# A minibinder against the Pam3 baseplate plug protein gp18

The target was a cyanophage baseplate protein containing the Pam3 plug gp18 domain, and the sequence used may represent only one domain of it. The site comprised an exposed strand near the N-terminus, the face of the adjoining sheet and nearby loops.

Target sequence: MANTTERTVVRTFDFELSGYPDETFRVVLDSVTYELRFMWNERDDSWFMSLGDVGAQRPTITSKLTCYSDILAPYRYLDNVPDGNLYLWPLGDIRTRAGRFNIGPLKGIQMTYSSLIEDVEEIE

Starting binder, 88 residues: GKFKRKLSEYKLPESIIDELNKALPPGTKLEGDHVVIKGKKDEIIEIAMKQVAILANHGLNSEVEPTLTKSDDDEYVAKLNIELEVLN

Predicted complex (target, then binder):
């Protein structure tokens, strides 16, 4: 039973959060294009992310960004949510929180996405 | 679209390679553009996420594709292949 593989892809994104309080990006996750909208909440000192279909009037989800936990996991019961896992990873101090200016390429917190791309055969 | 190139095709500073190696399990090192590790699936995926995050911290957009083979209940052997991405 040694000829079976399970392949996963893990990637980063090429956009960064500029600190402008309302930014939207289009991303492809698992061959589906989504709109991600990032909104800075000054009262809560936090980013909120909406994810939805391109052109939809309402997002599928809106979630507060936190580090080290899968941002999509609480929403698996919904249709139209990507099947993979979306994370924020601080690279320095483990206590670093998702701030206004510290997320993206060349910065201290990186956003990552992982998903299954191939499940050929069971092993055993 | 995307254009992928193996990590080994780049002349990366040793400091970046050292960072990547430090995020690997003890006793493991990158062999050019790949490494073989063993562990639970979630642990292997977390290691892969740290690899791409380290590279992104240095401005290098990348992709890691763990190829996992189950070795026991909840235990996997994985080959992590690291590729850098160039977008058109």
């Amino acid at each position: 039973m040694a000829n079976t593989t399970e392949r996963t892809v893990v990637r980063t994104f090429d956009f960064e959060l500029s600190g402008y309080p309302d930014e939207t990006f289009r991303v492809v996750l698992d061959s589906v294009t989504y709109e991600l909208r990032f909104m800075w909440n000054e009262r809560d000192d936090s980013w909120f992310m909406s994810l939805g279909d391109v052109g939809a009037q309402r997002p599928t989800i809106t979630s507060k960004l936190t580090c080290y936990s899968d941002i999509l996991a609480p929403y698996r019961y919904l249709d139209n949510v990507p099947d993979g896992n979306l994370y924020l990873w601080p690279l320095g101090d483990i206590r670093t929180r998702a701030g206004r200016f510290n997320i993206g390429p060349l910065k201290g917190i990186q956003m990552t996405y992982s998903s299954l791309i191939e499940d050929v055969e069971e092993i055993e | 679209g995307k254009f992928k190139r193996k990590l080994s095709e780049y002349k990366l500073p040793e400091s970046i390679i050292d960072e990547l190696n430090k995020a690997l399990p003890p006793g493991t090192k990158l062999e050019g553009d790949h490494v073989v590790i063993k562990g639970k699936k979630d642990e292997i995926i977390e290691i892969a996420m740290k690899q791409v995050a380290i590279l992104a911290n240095h401005g290098l957009n990348s992709e890691v594709e763990p190829t996992l083979t189950k070795s026991d209940d909840d235990e996997y052997v994985a080959k992590l292949n690291i590729e850098l991405e160039v977008l058109n």

All structures were modelled, and every effect on binding described here came from a computed assessment of the interface, not from an experiment.

In the starting model, the binder's third strand paired with the target's strand through backbone hydrogen bonds to Glu6, Thr8 and Val10. The binder's second helix lay across the sheet, with its Met49 against target Val10, Tyr87, Trp89 and Thr112. Each candidate carried substitutions in the binder and was compared with the incumbent, the best design up to that point.

## The end of the helix and the following loop

The first candidate combined alanine 53 to lysine, threonine 67 to isoleucine and tyrosine 76 to serine, and predicted affinity fell sharply. No reliable bound arrangement emerged. Binder Ala53 had fitted against target Leu91 and Gln110, whereas the other two positions had only grazed the target's strand. A long, charged lysine may not have fitted there, but the three changes could not be separated.

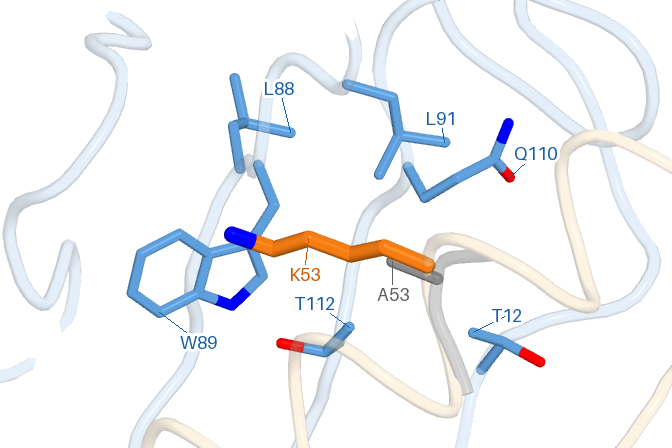
Alanine 53 to lysine, overlaid on the earlier pose near target Trp89, Leu91 and Gln110, with the old side chain gray, the new one orange and target residues blue. Only one of the repeated predictions is pictured each time, with dashes for its possible hydrogen bonds; the text counts only contacts that most of the models share.

With glycine 59 to asparagine, the complex was predicted to be looser than the incumbent's. The asparagine packed against target Leu106, which the glycine had hardly reached, but binder Asn57 lost its hydrogen bond to the backbone of target Lys107. The loop may have needed glycine's conformational freedom more than the added contact.

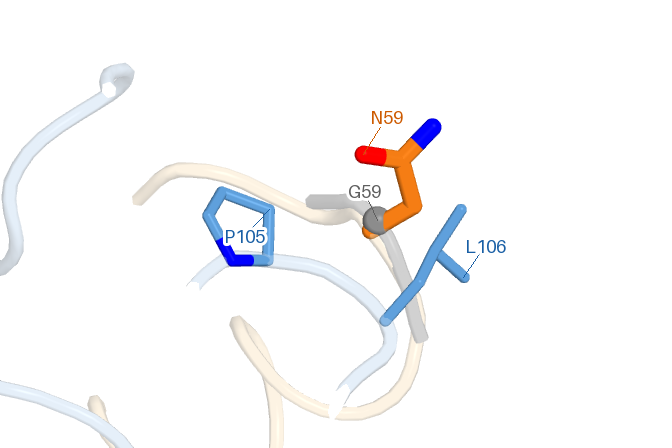
Glycine 59 to asparagine, beside target Pro105 and Leu106.

After asparagine 61 to isoleucine, the modelled interface was more stable, and this candidate became the incumbent. A hydrogen bond to target Thr12 gave way to packing against target Phe13, Asp14 and Pro105, while binder Ser62 gained a backbone hydrogen bond with Thr12. Nonpolar contact and longer strand pairing apparently outweighed a new proximity between the negative charges of binder Glu85 and target Asp14.

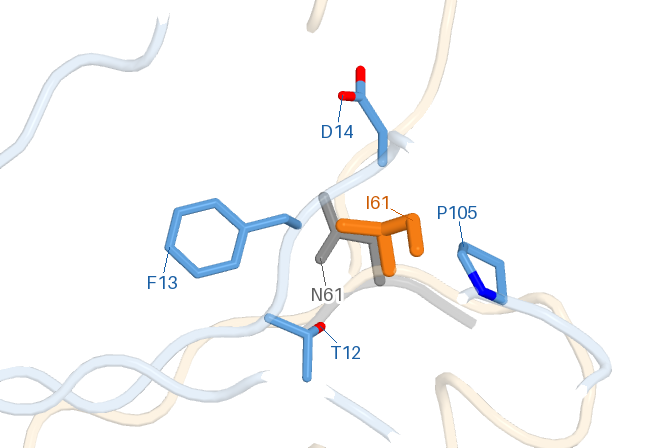
Asparagine 61 to isoleucine, with target Thr12, Phe13, Asp14 and Pro105.

## The helix face and the paired strand

Under glutamate 46 to asparagine, alanine 48 to leucine and glutamate 63 to glutamine together, predicted affinity held steady, so the incumbent stayed. Binder position 46 still lay against target Trp89, but Leu48 only brushed target Val10, and Gln63 kept target Arg11 while losing Val9. Binder Lys2 also lost its salt bridge to target Asp14. The even result could have concealed opposing effects.

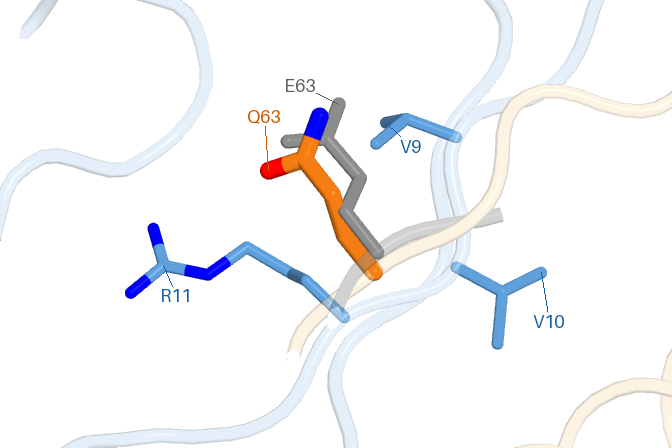
Glutamate 63 to glutamine, over target Val9, Val10 and Arg11.

The complex formed with alanine 48 to serine was likely no different in strength from the incumbent's, according to the model. Serine packed against target Val10 as alanine had, suggesting that a small side chain could carry a hydroxyl here at little cost.

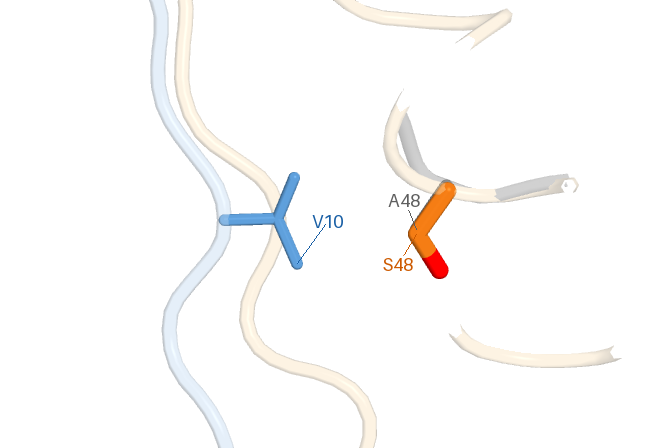
Alanine 48 to serine, against target Val10.

After glutamate 46 to methionine, isoleucine 61 back to asparagine and proline 66 to valine, the computed interface was about as stable as before. Binder Met46 remained against target Trp89, and Val66 kept the backbone bond to target Thr8, though not proline's packing on Thr8 and Val10. Asn61 gave up the close contacts with the target's loops. Since isoleucine had helped alone, the other changes may have offset its removal. The incumbent, with Ile61, was retained.

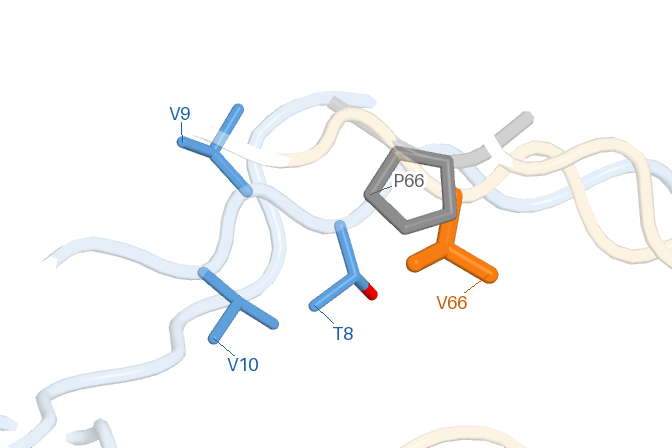
Proline 66 to valine, alongside target Thr8, Val9 and Val10.

Under glutamate 63 to tyrosine, proline 66 to valine and lysine 70 to proline, predicted affinity went up, and all three were carried forward. Binder Tyr63 lay on target Val9 and Arg11, as the glutamate had. Val66 both bonded to and packed against target Thr8, while Pro70 lost a backbone bond to target Thr4. An aromatic ring can cover valine and arginine well, and valine suits a strand better than proline does, but the contacts did not reveal which change mattered.

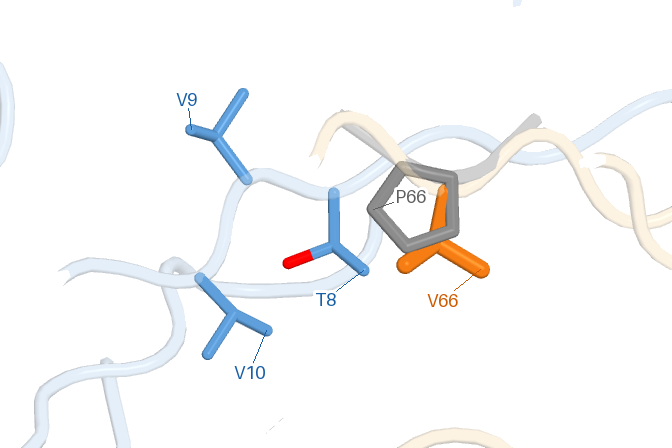
Proline 66 to valine in this candidate, with target Thr8, Val9 and Val10.

The binder bearing alanine 48 to phenylalanine, tyrosine 63 to phenylalanine and valine 66 to isoleucine was predicted to form a far looser complex than the incumbent. Binder Phe63 preserved the contacts with target Val9 and Arg11, and Ile66 kept the backbone bond to target Thr8 without packing on it. Phe48, however, had no persistent contact with the target, where alanine had touched Val10. That added bulk was a plausible culprit, though it was not tested alone.

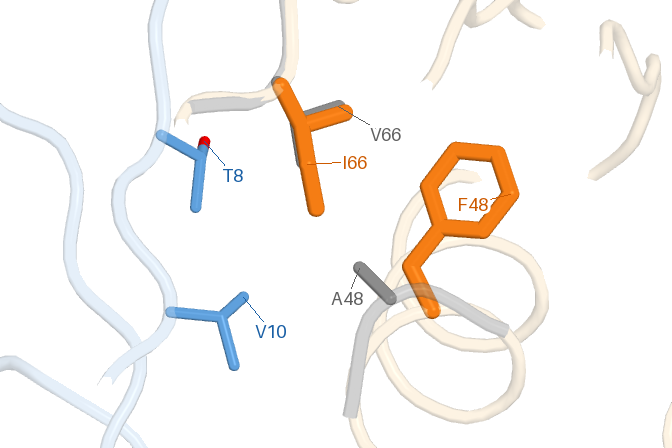
Valine 66 to isoleucine and alanine 48 to phenylalanine, near target Thr8 and Val10.

## Around the target's loops

After lysine 41 to tyrosine, isoleucine 54 to leucine and alanine 56 to glutamine, the modelled interface was much less stable. Binder Tyr41 could not replace the lysine's salt bridge to target Glu6, and Leu54 drew away from target Leu91. Gln56 made hydrogen bonds to target Thr12 and the Phe13 backbone, but lost alanine's backbone bond with target Leu106. The new polar contacts evidently did not compensate, although no single substitution could be blamed.

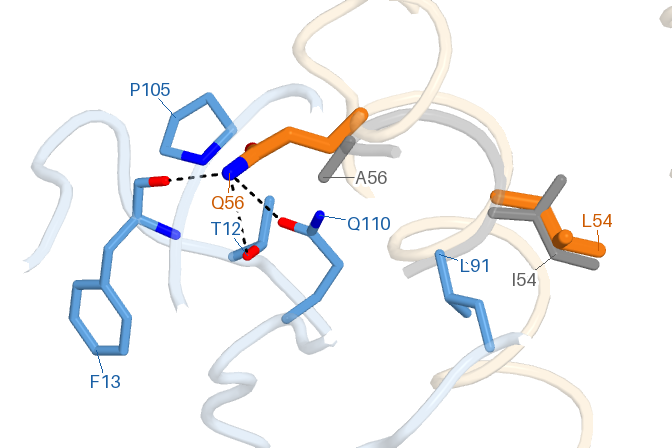
Alanine 56 to glutamine and isoleucine 54 to leucine, among target Thr12, Phe13, Leu91, Pro105 and Gln110.

Under serine 62 to methionine, predicted affinity went down. The serine had been hydrogen-bonded to target Thr12, whereas methionine merely skimmed Arg11 and Thr12. Binder Ile61 also lost target Phe13, and the salt bridge from binder Lys2 to target Asp14 disappeared. The longer side chain probably unsettled this end of the strand pairing.

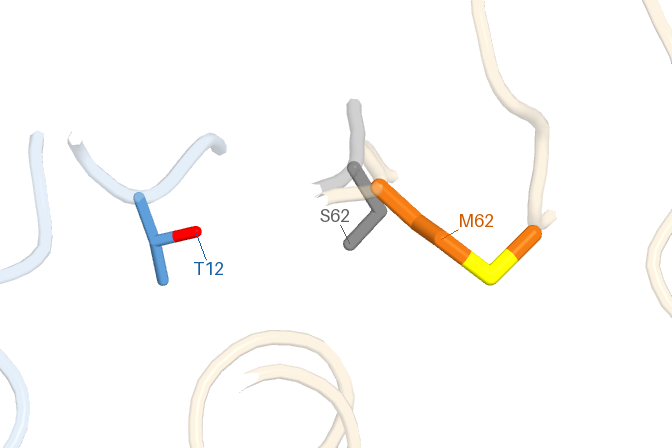
Serine 62 to methionine, next to target Thr12.

With isoleucine 61 to leucine, the complex was expected to be looser than the incumbent's. Leucine kept target Asp14 but lost Phe13 and Pro105, and binder Ser62 lost its hydrogen bonds with target Thr12. Because the two side chains are isomers, the difference pointed to shape, with isoleucine's early branch apparently fitting better.

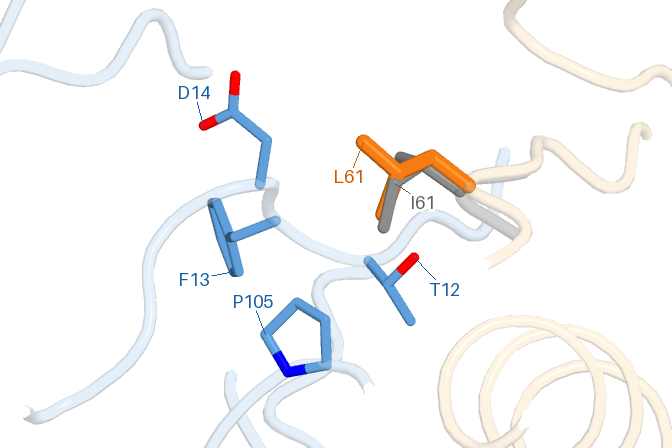
Isoleucine 61 to leucine, with target Thr12, Phe13, Asp14 and Pro105.

## Across the sheet and along its edge

After isoleucine 45 to threonine, the computed interface was about as stable as before, and the incumbent stood. The isoleucine had rested on target Ile117, while threonine made only a glancing contact with target Ser114. Binder Thr67 picked up target Arg7 as some other contacts faded. The hydrophobic contact with Ile117 therefore seemed dispensable.

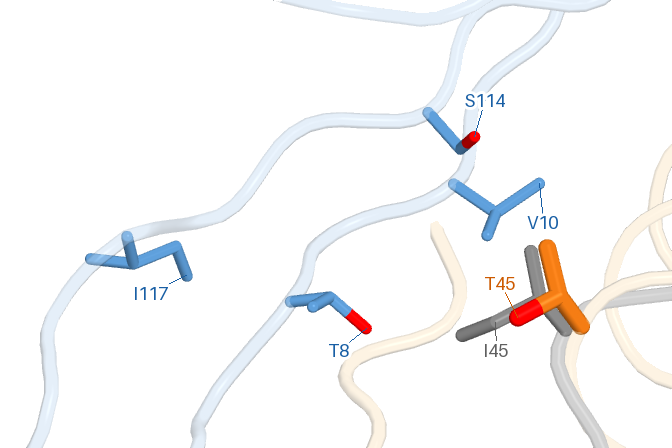
Isoleucine 45 to threonine, near target Thr8, Val10, Ser114 and Ile117.

Under methionine 49 to leucine, predicted affinity held steady, and methionine was kept. Leucine reached the same target residues, Val10, Tyr87, Trp89 and Thr112. This largely nonpolar patch appeared to accept either hydrophobic side chain.

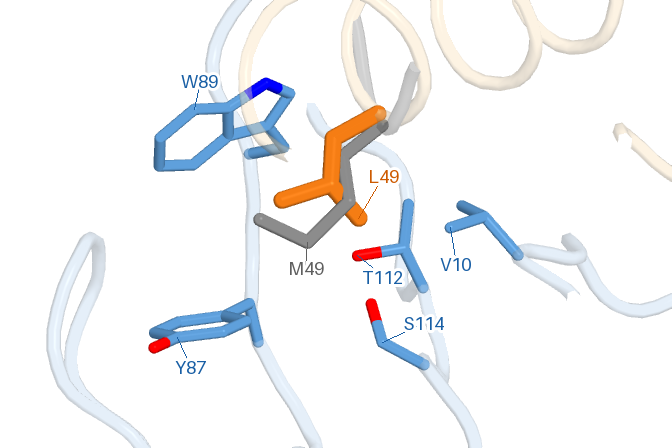
Methionine 49 to leucine, facing target Val10, Tyr87, Trp89, Thr112 and Ser114.

With leucine 68 to isoleucine, the modelled complex was about as tight as the incumbent's, so the substitution was not adopted. The backbone bond with target Glu6 survived, although side-chain packing on it did not, and binder Thr69 gained a hydrogen bond to target Thr5. The position probably contributed mainly through its backbone.

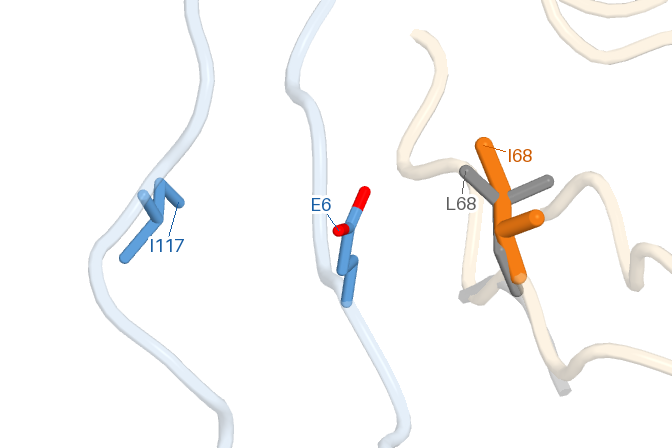
Leucine 68 to isoleucine, with target Glu6 and Ile117.

After alanine 48 to leucine alone, the predicted interface was far less stable. Despite its size, leucine only grazed target Thr8 and Val10. Binder Lys41, Val52 and Ile61 lost their packing on target Ile117, Thr112 and Phe13, respectively, as though the helix had been wedged away. Leucine had been tolerated here earlier, but alongside two other substitutions and before Tyr63, Val66 and Pro70 were adopted, so the penalty seemed to depend on its surroundings.

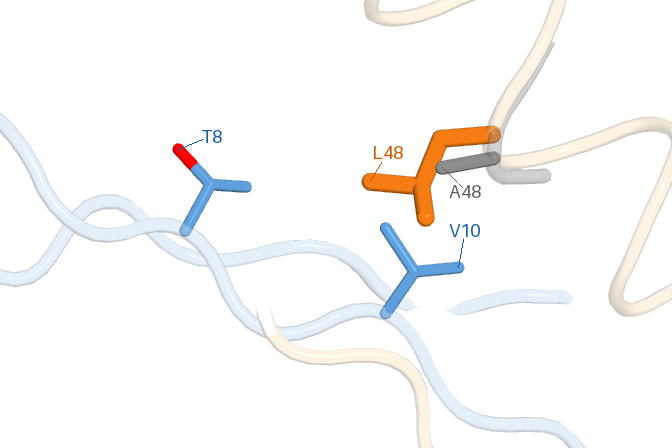
Alanine 48 to leucine, beside target Thr8 and Val10.

Under glutamate 46 to aspartate, predicted affinity was essentially unchanged, and the incumbent remained. The shorter acid still touched target Trp89. Asparagine and methionine had done so too, in combination candidates, suggesting that this contact demanded no particular chemistry.

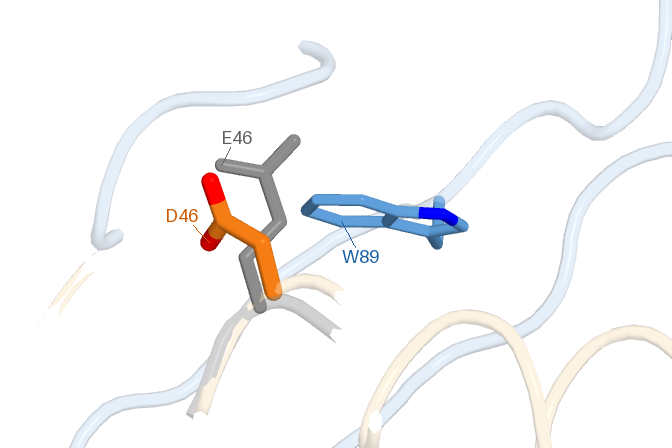
Glutamate 46 to aspartate, against target Trp89.

With lysine 50 to aspartate, the complex was predicted to be tighter, and this candidate became the incumbent. The lysine had made no lasting contact, whereas aspartate formed a hydrogen bond with target Trp89. A carboxylate is a good acceptor for the indole NH, which plausibly explained the gain. Binder Asn57 also regained its bond to the target Lys107 backbone, but that bond had returned in neutral and weaker candidates too.

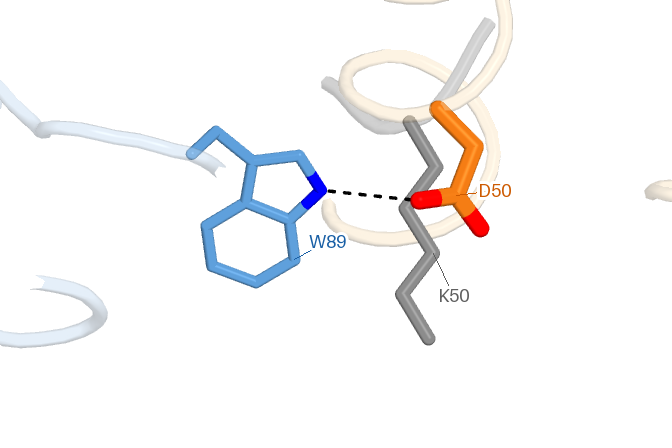
Lysine 50 to aspartate, beside target Trp89.

## What the target asked of a binder

The best design overall carried Asp50, Ile61, Tyr63, Val66 and Pro70. Its interface was modelled with confidence, and it was predicted to bind far better than the starting design.

Final binder: GKFKRKLSEYKLPESIIDELNKALPPGTKLEGDHVVIKGKKDEIIEIAMDQVAILANHGLISYVEVTLTPSDDDEYVAKLNIELEVLN

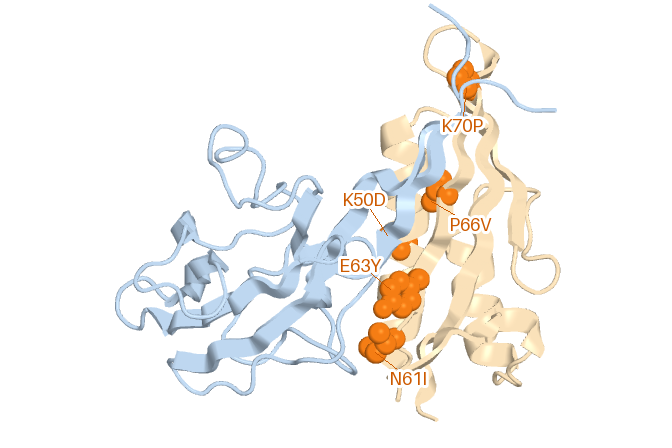
The whole final complex, with the target pale blue, the binder pale orange and side chains that differ from the start as orange spheres.

The predictions favored a binder strand paired along the target from Glu6 to Thr12, through the backbones of binder positions 62, 64, 66 and 68. Serine was preferred to methionine at 62, and isoleucine to leucine at 61, where it met target Phe13 and Pro105. Tyr63, Val66 and Pro70 were supported only as a group.

On the binder's helix, the models favored methionine or leucine at 49 for the patch around target Tyr87 and Trp89, aspartate at 50 to hydrogen-bond with that tryptophan, and a small residue at 48 against target Val10. Positions 45 and 46 were more forgiving.

The predictions argued against bulk at binder position 48 and against asparagine in place of Gly59. More tentatively, since the evidence came from combined substitutions, they favored keeping alanines at 53 and 56 and the salt bridge from binder Lys41 to target Glu6.